# Mutations in a minibinder against MoaE

The target was molybdenum cofactor biosynthesis protein MoaE from Nocardiaceae.

Target sequence: MGEVDTVLHSDEKTNGSESRAADVRVAVTSDELSVEAAIEWATLPRCGALVTFTGVVREYSKDIAGLRADGVVAIDYQSYESAARGRLLEIAEVAQRRWPGIGRIALLHRIGSVAVGEASVLVCVSSGHRVDAFLAAQFCIDVLKACVPVWKLEQRAAAQSWVESGVQIETVEQAASQWSPLTCGVAS

Starting binder sequence: QEIKAKYGDNEMTLKIKEKRDKLLYLEGIAKINGQDLRVKAIADEQGKIKWAEFKDKDDKEVPVPQ

All structures and outcomes here were computed by structure prediction, and none was measured.

## Design 1: E53R

Binder Glu53, on strand 5, formed a salt bridge with Arg87 on a target helix, and E53R reversed its charge. Predicted binding was much weaker than for the starting design, which remained the reference, the best design so far and the basis for the next mutation. The variant could not be placed reliably on the target. Repulsion between the two arginines was a likely cause.

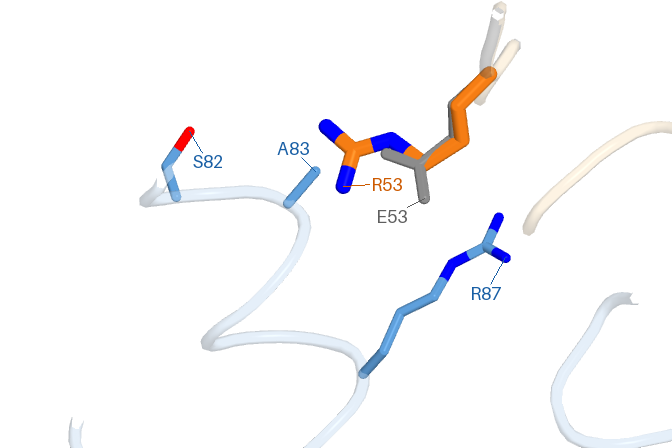
E53R laid onto the earlier pose near target Ser82, Ala83 and Arg87, with the old side chain gray, the new one orange and target residues blue. Throughout, dashed lines are the polar contacts of just the one model drawn; the description keeps to bonds found in a majority of the models.

## Design 2: K40L

K40L replaced a strand 4 lysine that lay against target Tyr80 and hydrogen bonded to Ser82. The design had much stronger predicted binding and became the reference. Leu40 rested on target Tyr80 and Ala83, giving up the Ser82 bond, while binder Arg20 lost its contacts with target Gln78 and Ser79. An aromatic ring and a methyl group make a largely nonpolar surface, which probably suited leucine better than a charged lysine.

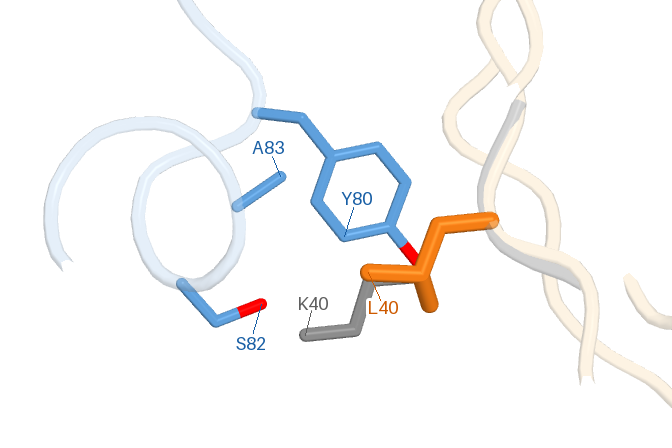
K40L with target Tyr80, Ser82 and Ala83.

## Design 3: K22D

Lys22, in a binder loop, had no consistent contact with the target. Changing it to aspartate made predicted binding much weaker. Asp22 only grazed target Trp162, and binder Arg20 regained hydrogen bonds to target Gln78 and the Ser79 backbone. These contacts did not explain the loss, though a negative charge next to binder Asp21 may have been unfavorable.

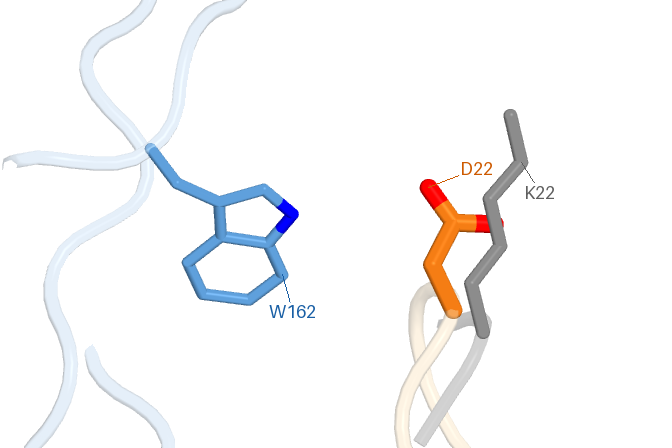
K22D with target Trp162.

## Design 4: P63D

P63D put aspartate in place of a loop proline near the binder's C-terminus that had no regular target partner. Predicted binding weakened. Asp63 brushed target Gln174, and binder Arg20 recovered its hydrogen bond to the target's Ser79 backbone. Removing the rigid proline may have loosened the tail with little in return.

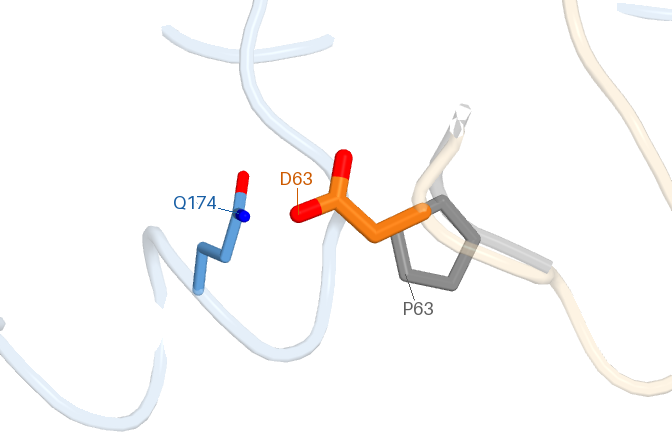
P63D with target Gln174.

## Design 5: R20P

In the reference, binder Arg20 on strand 2 made a salt bridge with target Glu81. With proline there, predicted binding was far weaker. Pro20 hardly reached target Gln78, binder Tyr25 lost its hydrogen bond to that residue, and binder Trp51 came off target Tyr80. The lost charge pair probably mattered, and proline, which lacks a backbone NH, may also have distorted the strand.

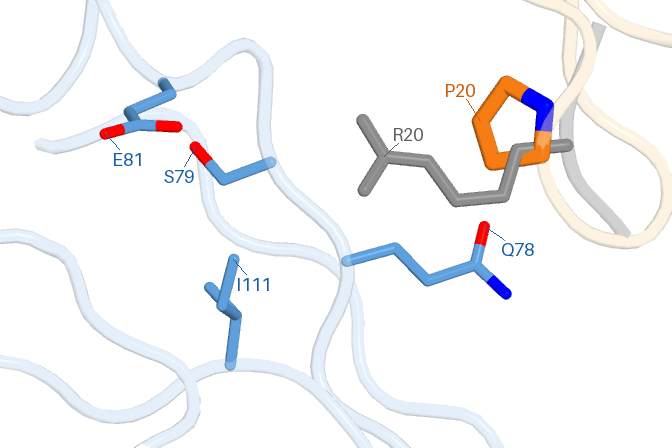
R20P with target Gln78, Ser79, Glu81 and Ile111.

## Design 6: E53R

E53R was repeated, now alongside Leu40, again removing the glutamate paired with target Arg87. Once more, predicted binding was much weaker. No dependable arrangement of the complex emerged, suggesting that the leucine could not offset a positive charge facing Arg87.

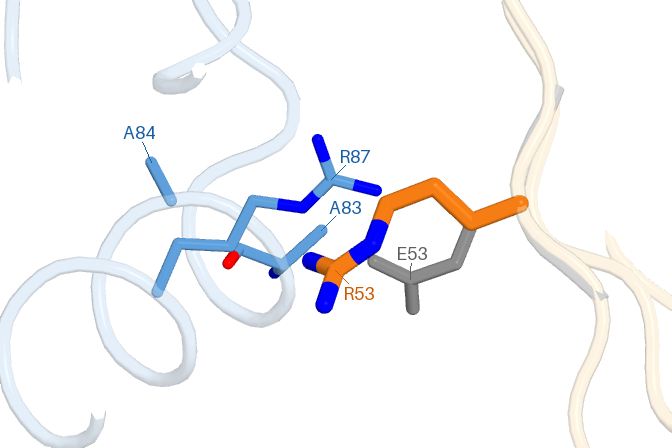
E53R laid onto the earlier pose near target Ala83, Ala84 and Arg87.

## Design 7: R20L

R20L exchanged binder Arg20, the partner of target Glu81, for leucine. The result was much weaker predicted binding. Leu20 leaned on target Gln78 but could not form the salt bridge. Because leucine fits strands well, this pointed to the loss of arginine's charge and hydrogen bonding as a cost shared with R20P.

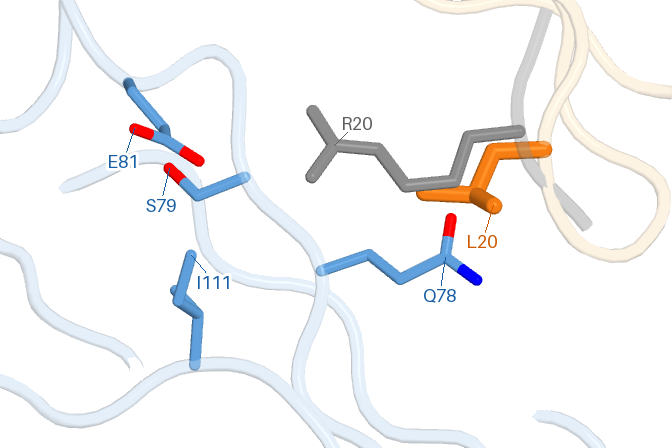
R20L with target Gln78, Ser79, Glu81 and Ile111.

## Design 8: I42V

Binder Ile42, on strand 4, sat against target Tyr80 and Trp151, and I42V shortened it by one carbon. Predicted binding grew stronger, so the reference now carried K40L and I42V. Val42 touched the same aromatic residues, leaving the gain unexplained by contacts alone. Valine keeps the branched shape that favors strands and may have fitted more easily against the rings.

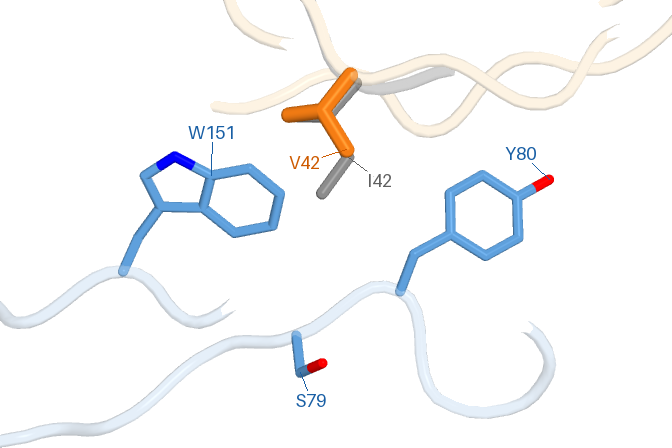
I42V with target Ser79, Tyr80 and Trp151.

## Design 9: A41F

A41F enlarged a strand 4 alanine that only skimmed target Tyr80. This design was predicted to bind more weakly than the reference. Phe41 found no lasting target contact, and the binder shifted. Its Lys22 engaged target Gln78, its Asp21 lost the hydrogen bond to Gln78 and moved from near target Asp76 toward Glu81, and its Arg20 lost the Glu81 salt bridge. Side chains alternate sides along a strand, so the ring probably pointed away from the face bearing binder Leu40 and Val42 and acted indirectly.

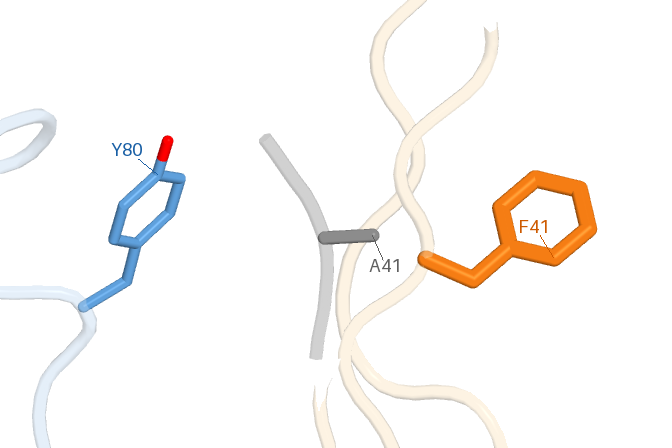
A41F with target Tyr80.

## Design 10: L40W

Binder Leu40 covered target Tyr80 and Ala83 before L40W introduced a tryptophan. Predicted binding became far weaker. The complex was too uncertain for contacts to be assigned. The indole was probably too bulky for a site where a medium-sized nonpolar side chain had done better than lysine.

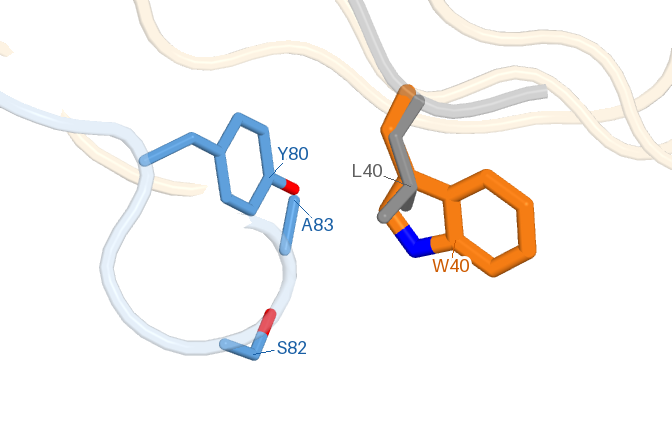
L40W with target Tyr80, Ser82 and Ala83.

## Design 11: A41M

A41M placed a flexible methionine at binder position 41, where alanine had marginal contact with target Tyr80. It weakened predicted binding greatly. Met41 still only skimmed Tyr80. Binder Lys50 met target Trp151, while binder Trp51 left target Ile169 for Arg87 and the Gln168 backbone. Both larger residues tried here had rearranged contacts elsewhere, suggesting little room for bulk.

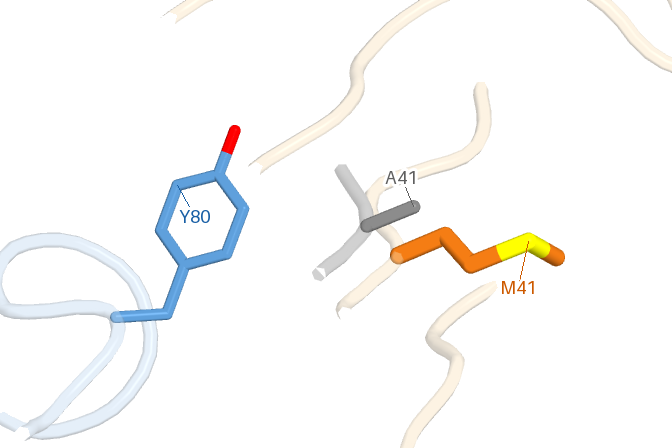
A41M with target Tyr80.

## Design 12: G47A

G47A added a methyl group to a binder loop glycine with no persistent target contact. Predicted binding was stronger, and the mutation joined K40L and I42V in the reference. Ala47 also stayed off the target. Elsewhere, binder Tyr7 reached target Ile169, binder Asp21 met target Trp162, and binder Trp51 traded target Tyr80 and Ile169 for Arg87. The effect appeared indirect, perhaps because alanine restricted the loop and adjusted the neighboring strands.

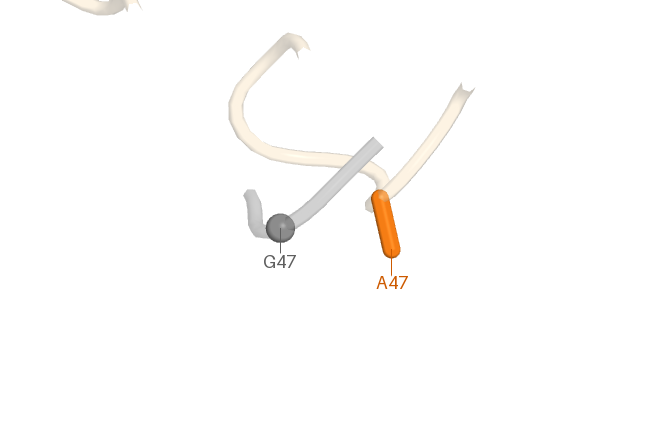
G47A, with no target residue near enough to be drawn.

## Design 13: Y7S

Binder Tyr7, on strand 1, now lay against target Ile169. Cutting it back to serine gave much weaker predicted binding. Ser7 made no sustained target contact. Binder Asp21 and Pro63 parted from target Trp162 and Thr171, respectively, although binder Trp51 returned to target Tyr80. The ring probably helped cover Ile169 and may also have supported the binder's fold.

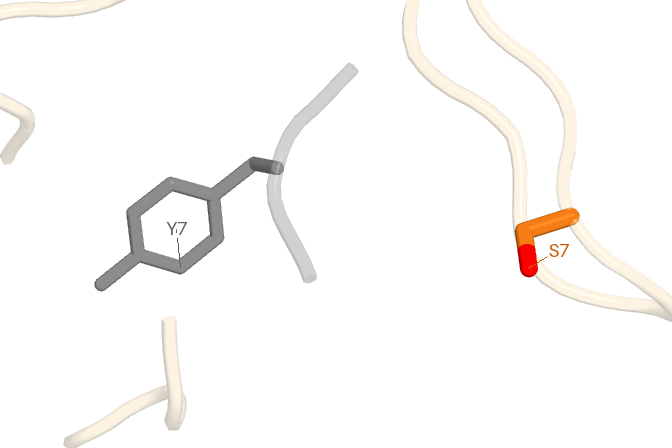
Y7S, with the old binder laid onto the new pose and no target residue near enough to be drawn.

## Design 14: E61L

E61L replaced a binder loop glutamate that formed a salt bridge with target Arg87, touched Thr171 and sat near the like-charged Glu90. Predicted binding came out much weaker. Leu61 retained only the Thr171 contact. Binder Tyr7, Asp21 and Leu23 lost their packing against target Ile169, Trp162 and Trp151, respectively, despite gains around target Gln78 and Tyr80. Pairing with Arg87 seemed worth more than relieving any repulsion from Glu90.

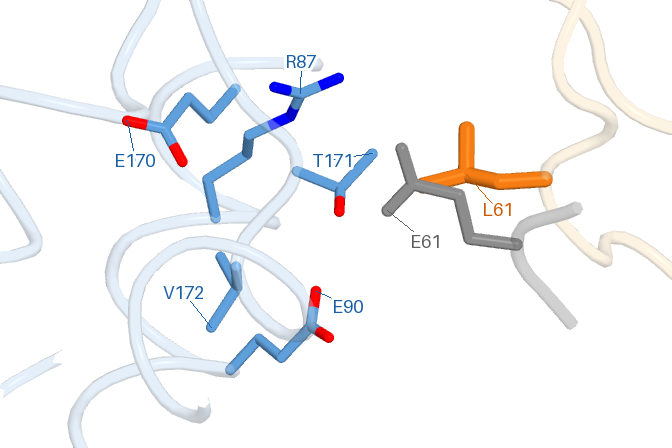
E61L with target Arg87, Glu90 and Thr171.

## Design 15: Y25F

Binder Tyr25, on strand 3, hydrogen bonded to target Gln78 and rested on Ser79 and Tyr80. Removing its hydroxyl with Y25F left predicted binding weaker. Phe25 preserved the packing without the hydrogen bond. Binder Arg20 picked up a bond to Gln78, and binder Leu23 lost contact with target Trp151. The hydroxyl therefore appeared to contribute something beyond the ring.

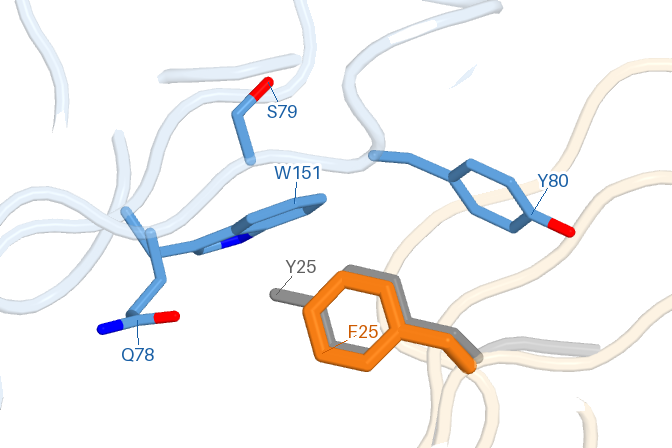
Y25F with target Gln78, Ser79, Tyr80 and Trp151.

## Design 16: E61Y

E61Y substituted tyrosine for the binder glutamate that paired with target Arg87 near Glu90 and Thr171. Relative to the reference, predicted binding was far weaker. Tyr61 hydrogen bonded to Arg87 and Glu90 and lay along Arg87. Binder Trp51 moved from Arg87 to target Tyr80 and Ile169, while binder Tyr7 lost Ile169 and binder Leu23 lost target Trp151. Taken with E61L, this suggested that neutral contacts could not replace the negative charge.

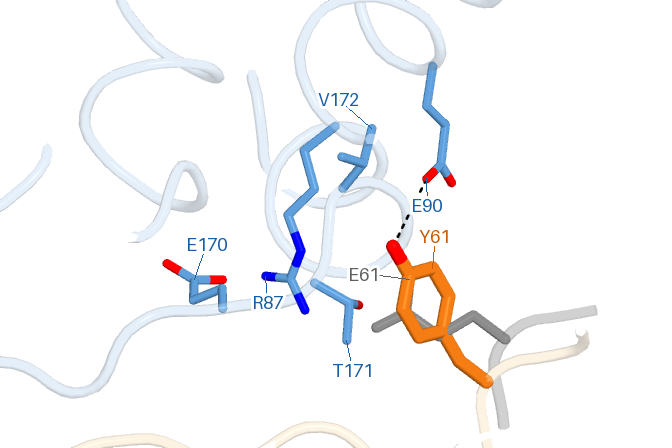
E61Y with target Arg87, Glu90 and Thr171.

## Design 17: A52L

A52L lengthened a strand 5 alanine in faint contact with target Arg87 and Ile169. Much weaker predicted binding followed. Leu52 only brushed those residues and Gln168. Binder Lys50 formed a backbone hydrogen bond with target Gln168, and binder Trp51 met target Tyr80 and Gln168, but binder Asp21 and Pro63 lost target Trp162 and Thr171, respectively. These exchanges gave no clear explanation, though the extra bulk may have displaced neighboring residues.

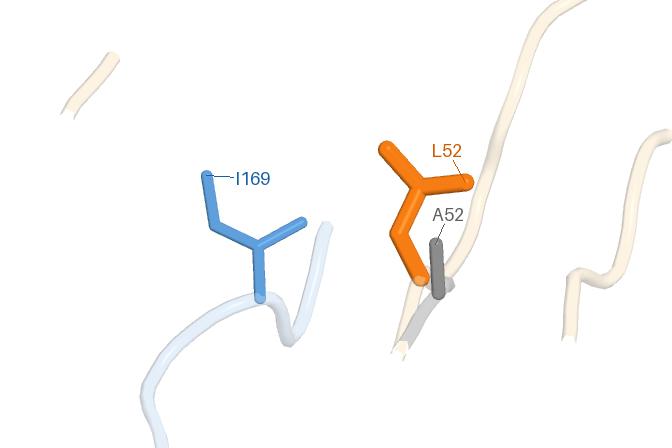
A52L with target Ile169.

## The final design and what the target favored

Design 12, carrying K40L, I42V and G47A, was the best overall, with much stronger predicted binding than the start and a confidently modelled interface.

Final binder sequence: QEIKAKYGDNEMTLKIKEKRDKLLYLEGIAKINGQDLRVLAVADEQAKIKWAEFKDKDDKEVPVPQ

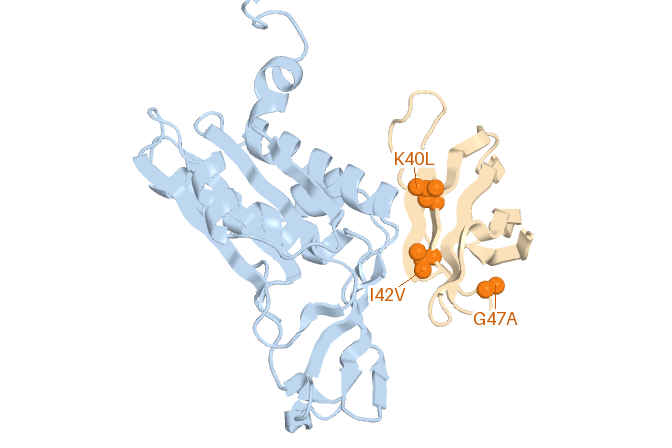
The final complex, with the target pale blue, the binder pale orange and the side chains changed by K40L, I42V and G47A as orange spheres.

The predictions favored a nonpolar strand face over target Tyr80, Ala83 and Trp151, with moderately sized side chains: leucine at binder position 40 and valine at 42. Binder Leu23 and Trp51 extended this surface to target Trp162 and Pro149, and the backbone of binder Leu26 hydrogen bonded to Tyr80, although none of these three was mutated. Tyrosine was preferred at binder position 7, against target Ile169, and at 25, where it bonded to target Gln78.

Around that patch, the predictions favored glutamates at binder positions 53 and 61 facing target Arg87. They also favored arginine at 20, which paired with target Glu81 in earlier designs and contacted Gln78 and the Ser79 backbone in the final one. Among binder positions with little direct contact, they preferred alanine at 41, 47 and 52, lysine at 22 and proline at 63.

The binder changes to avoid, according to the predictions, were a positive charge at 53, uncharged replacements at 20 or 61, tryptophan at 40, bulk at 41 or 52, and aspartate at 22 or 63.